Engineer: What surface of the target does this antibody Fv cover?

Analyst: It covers an exposed strand of bacterial thioredoxin and the neighbouring helices and loops, where charged side chains surround hydrophobic patches. All structures and binding effects here are computed from models, not measured.

Engineer: The target sequence is: MSKFGELIDLNIPVLLDFYTEWNEDSKAMNPVLREVAASMGNKVKVIKIDVDKNSQLAEALRVKTLPTLMIYKSGEMKWRQSGEQDAATLVGILKEYV

The starting binder, numbered sequentially along each chain, is: VH: EVQLVQSGAEVKKPGESLKISCKGSGYTFTDSLLGWVRQMPGKGLEWMGDISAGRGRTYYSEKFKVQVTISADKSISTAYLQWSSLKASDTAMYYCARQGGEVEPDGYYWGQGTLVTVSS VL: DIVMTQTPLSLSVTPGQPASISCRSSQSLNDITTIIELHWYLQKPGQSPQLLIYEASKRAEGVPDRFSGSGSGTDFTLKISRVEAEDVGVYYCMQDDKRPYTFGQGTKVEIK

Binder residues carry VH or VL, and unprefixed residues are the target's. Consider VL T33N, where threonine hydrogen-bonds to the backbone of V46 and K48. Does it raise, lower, or preserve binding?

Analyst: It raises predicted binding greatly and becomes the reference, the best design so far, on which the next trial builds. Asparagine gives up the V46 bond but keeps the K48 bond and packs against that residue. Its longer reach may suit this strand better.

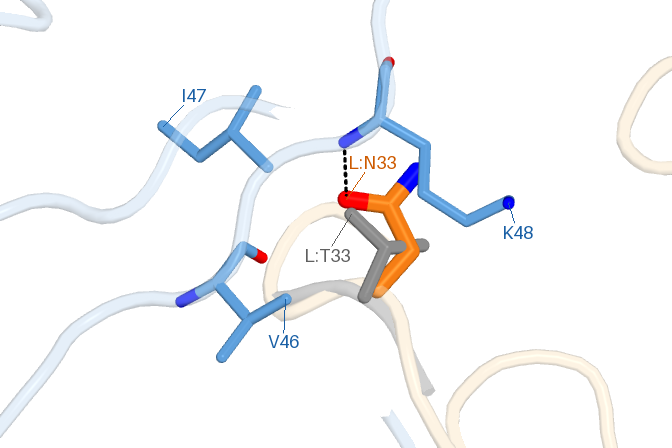
VL T33N beside V46, I47 and K48, with the old side chain gray, the new one orange and target residues blue. Each close-up shows one of several predicted models, with close polar atoms joined by dashes; some don't hold up in repeat predictions, and the text doesn't count them.

Engineer: VH G101 only grazes K53 and N54. Tell me what VH G101W does to affinity.

Analyst: It leaves predicted affinity about unchanged, so the reference stays. Tryptophan lies against K3, F4, N54 and L57, but these added contacts bring no clear benefit.

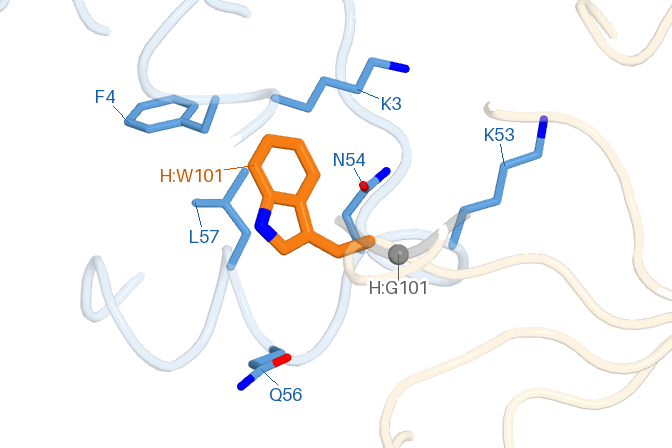
VH G101W with K3, F4, N54 and L57.

Engineer: VH S52 touches D52, and VL I32 rests against N30, L33, R34 and K48. If we introduced VH S52R + VL I32Y, should we expect improvement?

Analyst: No, expect a decline. Arginine forms a salt bridge with D52 and tyrosine hydrogen-bonds to N30 and K48, but other VH residues lose packing against V51, D52 and Q56. The larger side chains may displace their neighbours, though neither can be blamed alone.

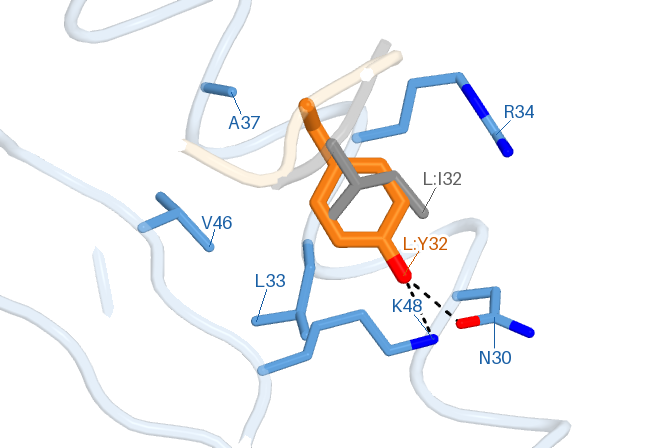
VL I32Y among N30, L33, R34 and K48.

Engineer: VH R57 contacts W22 and D52, while VL N33 holds the K48 backbone. Is binding worse or better with VH R57K + VL N33T?

Analyst: Far worse in the prediction, with no reliable pose to inspect. Undoing the favourable asparagine probably accounts for much of this; the lysine's share is unknown.

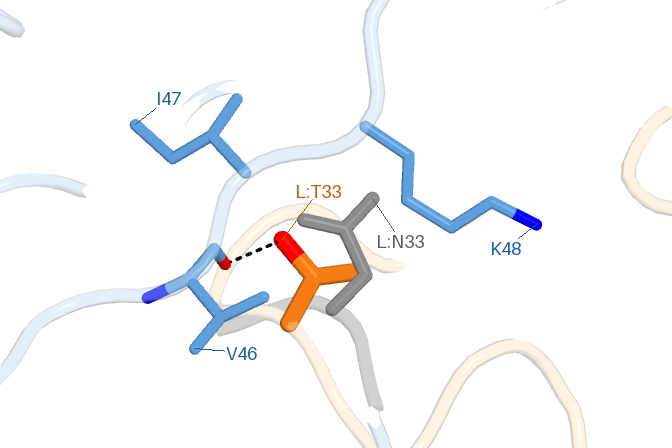
VL N33T beside V46, I47 and K48.

Engineer: VH Y59 touches W22. VL R99 packs against E21 and W22 and forms salt bridges with E21 and D50. Give me a call on VH Y59R + VL R99G: keep, cut, or indifferent?

Analyst: Cut; modelled binding worsens. Glycine retains only a backbone hydrogen bond to E21. The new arginine reaches E21 and W22 and pairs with D50, but apparently cannot fully replace the one removed.

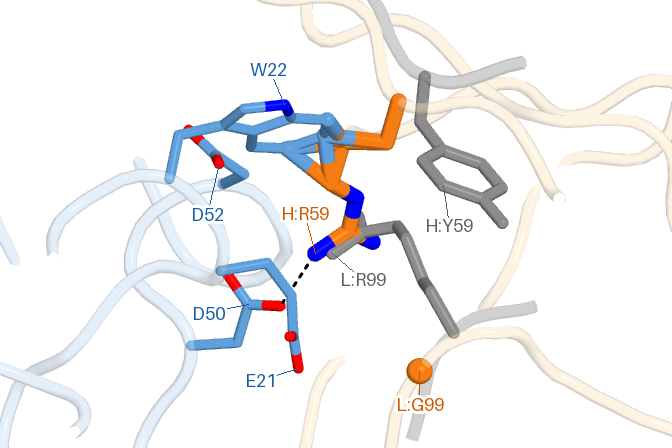
VH Y59R + VL R99G around E21, W22 and D50.

Engineer: Consider VL D31Y, which replaces an aspartate paired with R34. Does it raise, lower, or preserve binding?

Analyst: It lowers predicted binding. Tyrosine still touches R34 but cannot form the salt bridge, which suggests that negative charge matters more here than bulk.

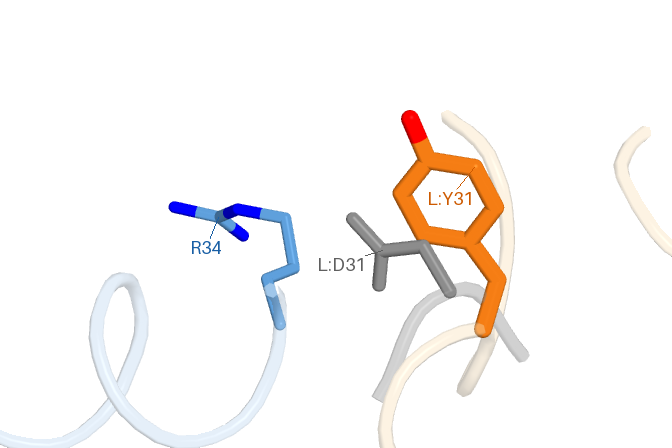
VL D31Y next to R34.

Engineer: VL I32 sits among N30, L33, R34 and K48, and VL N33 bonds to the K48 backbone. What does VL I32L + VL N33E do to affinity?

Analyst: It lowers expected affinity sharply, and no dependable pose emerges. Leucine branches differently, and glutamate lacks asparagine's hydrogen-bond donor. Either could disturb the loop's fit, but there are no contacts to confirm that.

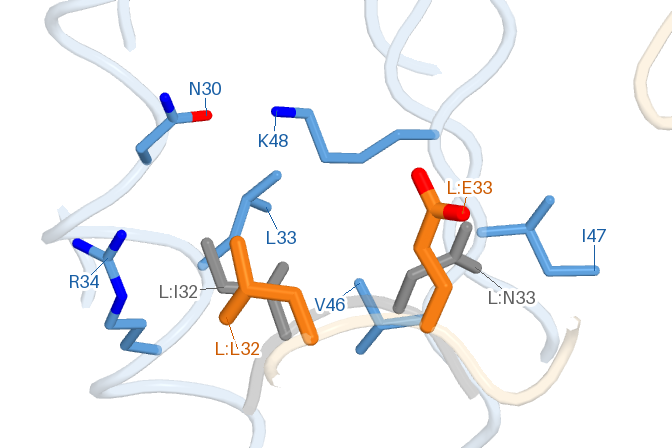
VL I32L + VL N33E with N30, L33, R34 and K48.

Engineer: VH S52 touches D52, and VL D96 holds K53 by a salt bridge and a backbone hydrogen bond. Should we expect VH S52R + VL D96P to improve the binder?

Analyst: No, expect a large decline. Proline loses both bonds to K53. The new arginine pairs with D52, as does VH R57, while VH R55 loses that pairing. Losing the grip on K53 is a plausible cause, although the mutations are not separated.

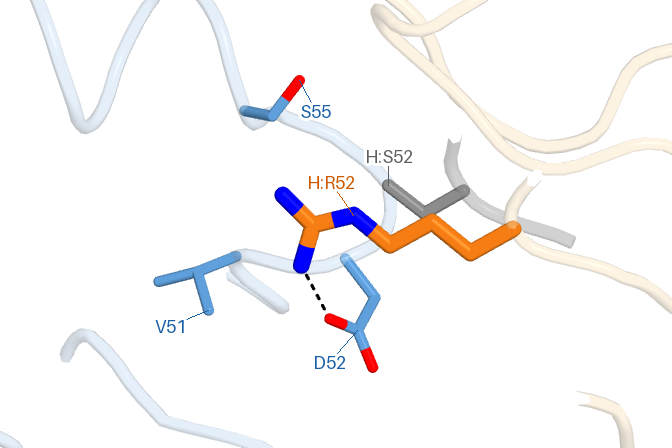
VH S52R near V51, D52 and S55.

Engineer: VL N33 bonds to the K48 backbone, while VL E37 has no consistent target contact. Is binding worse or better with VL N33Y + VL E37A?

Analyst: Worse, as modelled. Tyrosine lies against I47 and K48 without the hydrogen bond, and VL I32 loses its K48 contact. Packing may be a poor substitute for that bond, though the alanine, still out of steady contact, could contribute indirectly.

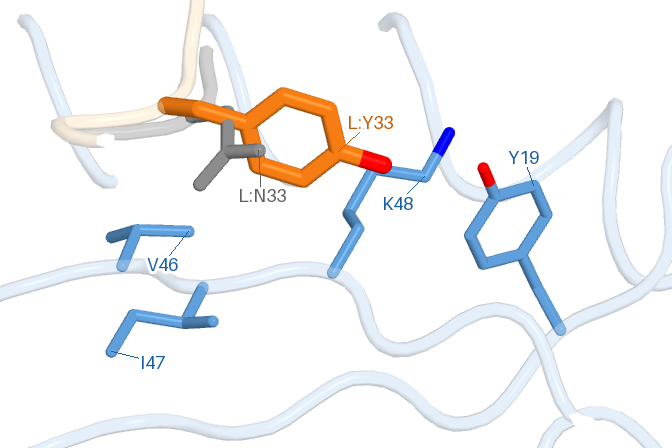
VL N33Y with Y19, V46, I47 and K48.

Engineer: VH D31 rests against Q56, and VL E55 has no steady partner in the reference. Keep, cut, or indifferent on VH D31H + VL E55W?

Analyst: Cut; predicted binding worsens. Histidine keeps Q56 and adds a backbone hydrogen bond to S55, while tryptophan meets K3. Those contacts do not explain the decline, though removing acidic residues near target lysines might.

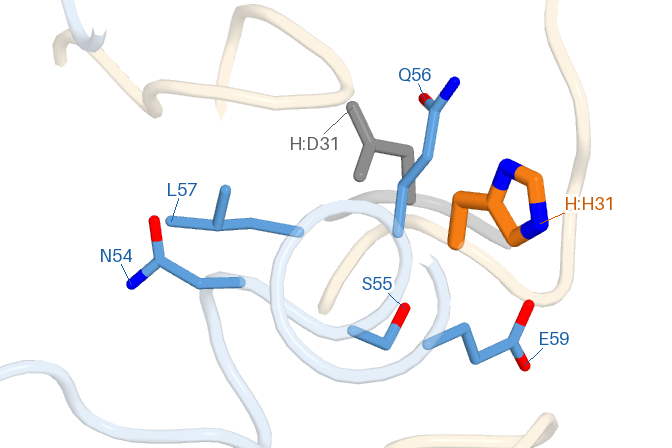
VH D31H near N54, S55 and Q56.

Engineer: Consider VH S52Y + VL N33G, at the residues touching D52 and K48 respectively. Does it raise, lower, or preserve binding?

Analyst: It lowers computed binding greatly. Glycine loses the K48 bond and only brushes V46. Tyrosine packs against D52 and S55, while the D52 salt bridge shifts from VH R55 to VH R57. A looser hold on the strand and crowding near D52 could both contribute.

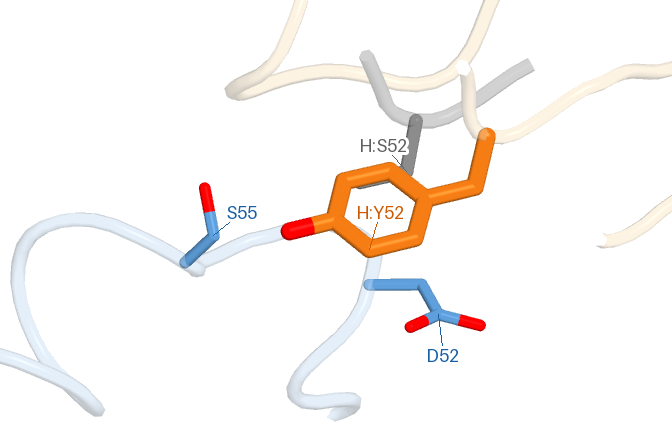
VH S52Y beside D52 and S55.

Engineer: VH R57 lies against W22 and D52. Tell me what VH R57V does to affinity.

Analyst: It leaves predicted affinity roughly unchanged, and the reference stands. Valine hardly reaches either residue, so the arginine's packing appears dispensable.

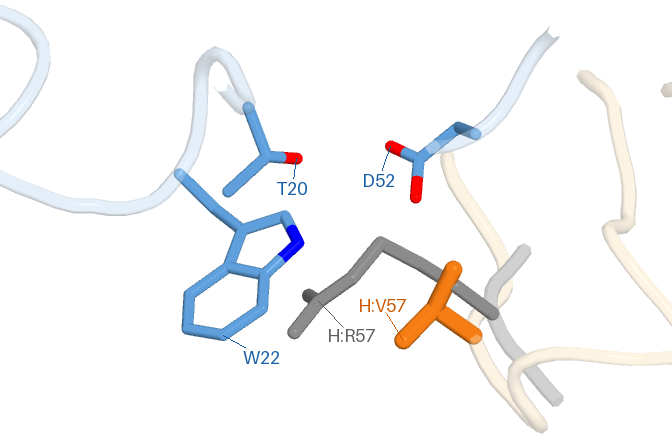
VH R57V with T20, W22 and D52.

Engineer: VH E102 has no stable contact in the reference. VL T34 touches K45 and bonds to the V46 backbone through both its backbone and side chain. With VH E102L + VL T34A, should we expect improvement?

Analyst: Yes, improvement is expected, and this becomes the reference. Leucine settles among K3, F4, L7, I49, N54 and L57, with backbone hydrogen bonds to K3, F4 and N54. Alanine keeps K45 and the backbone pairing but loses the side-chain bond. Filling a largely hydrophobic pocket probably drives the gain, though no trial isolates it.

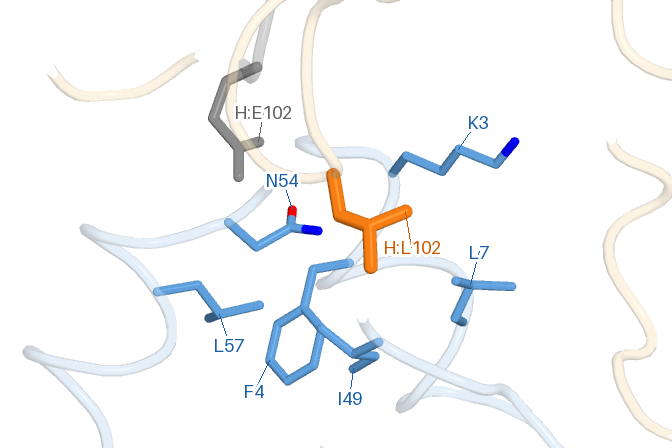
VH E102L among K3, F4, L7, I49, N54 and L57, with the old binder laid onto the new pose.

Engineer: VH S52 now bonds to the D52 backbone, and VL R99 pairs with E21 and D50. Is binding worse or better with VH S52T + VL R99K?

Analyst: Worse, by prediction. Threonine loses the D52 bond. Lysine still touches E21 and W22 but forms neither salt bridge, perhaps because it lacks arginine's broad charged tip. Either loss could matter, however conservative the mutations look.

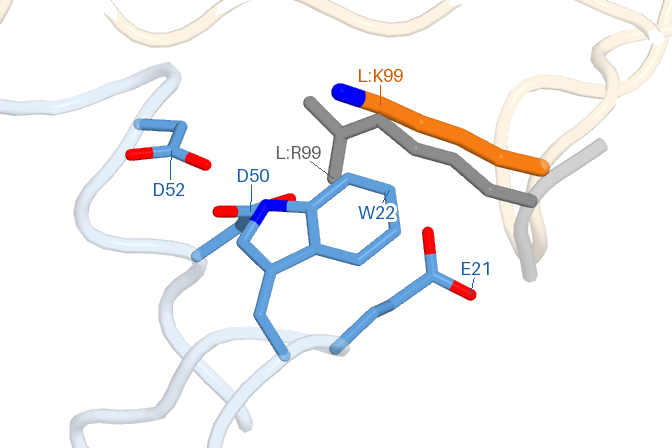
VL R99K with E21, W22, D50 and D52.

Engineer: VH V103 touches L57, while VL A34 contacts K45 and the V46 backbone. Give me a call on VH V103L + VL A34T: keep, cut, or indifferent?

Analyst: Keep; predicted binding improves, making this the reference. Leucine spans Q56 and L57, and the restored threonine regains its side-chain bond to V46 and packs against I47. Both plausibly help.

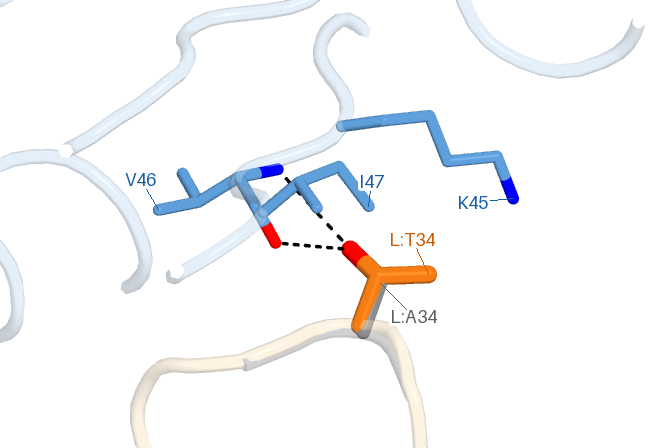
VL A34T along K45, V46 and I47.

Engineer: VH L102 fills the pocket by F4, I49 and L57, and VL I35 touches I47. Does VH L102Q + VL I35W raise, lower, or preserve binding?

Analyst: It lowers modelled binding steeply. Glutamine makes hydrogen bonds with K3, K48 and N54 but loses the leucine's packing, while tryptophan contacts L7 and I47. This fits a pocket that prefers a nonpolar occupant, although the tryptophan's bulk may also hurt.

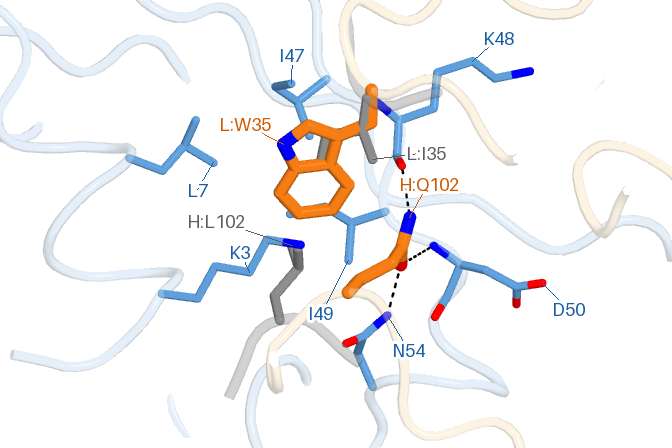
VH L102Q + VL I35W with K3, L7, I47, K48 and N54.

Engineer: VH D31 touches Q56, and VH L103 touches Q56 and L57. What does VH D31S + VH L103F do to affinity?

Analyst: It lowers predicted affinity greatly. Serine makes only glancing contacts, and phenylalanine meets S2 and L57 but leaves Q56. VH L102 also loses its backbone pairing with K3, so the ring may be shifting the loop, though the serine's effect cannot be separated.

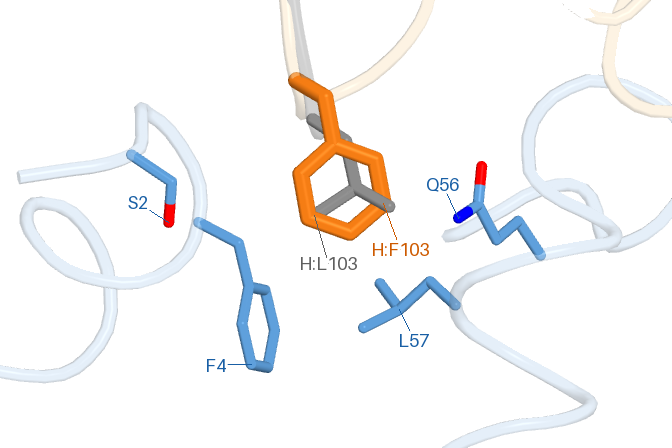
VH L103F near S2, F4, Q56 and L57.

Engineer: Which design ranks highest overall?

Analyst: The one carrying VL T33N + VH E102L + VH V103L. It is predicted to bind far better than the start, with a confidently modelled interface. Its sequence is: VH: EVQLVQSGAEVKKPGESLKISCKGSGYTFTDSLLGWVRQMPGKGLEWMGDISAGRGRTYYSEKFKVQVTISADKSISTAYLQWSSLKASDTAMYYCARQGGLLEPDGYYWGQGTLVTVSS VL: DIVMTQTPLSLSVTPGQPASISCRSSQSLNDINTIIELHWYLQKPGQSPQLLIYEASKRAEGVPDRFSGSGSGTDFTLKISRVEAEDVGVYYCMQDDKRPYTFGQGTKVEIK

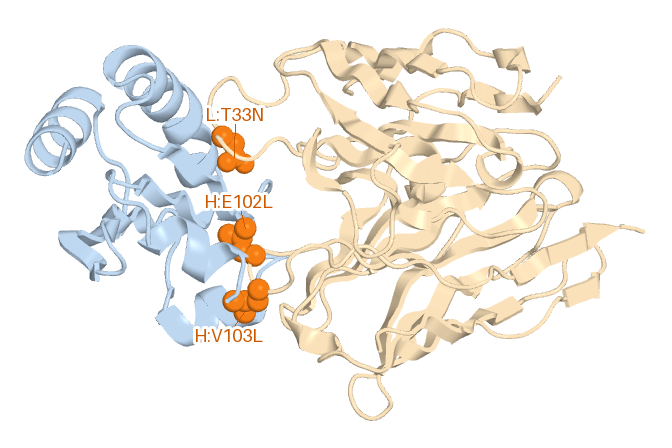
The whole final complex, with the target pale blue, the binder pale orange and side chains that differ from the start as orange spheres.

Engineer: What does this target want from a binder?

Analyst: The predictions favor small polar side chains along the exposed strand, with VL N33 and VL T34 bonding to the backbone of K48 and V46, flanked by VL I32 and VL I35. They favor leucine at VH 102, in the pocket by F4, I49 and L57, and at VH 103, over Q56 and L57. Around these they favor complementary charges: VL D31 for R34, VL D96 for K53, and VL R99 for E21, D50 and D52, with VH R55 and a small VH S52 also meeting D52.

They argue against giving up those salt bridges, putting a polar side chain in the pocket, or adding bulk at VH 52 or VL 33, though much of that evidence comes from paired mutations. VH 57 and VH 101 look more tolerant, and no trial that adds an aromatic ring improves predicted binding, even when it adds contacts.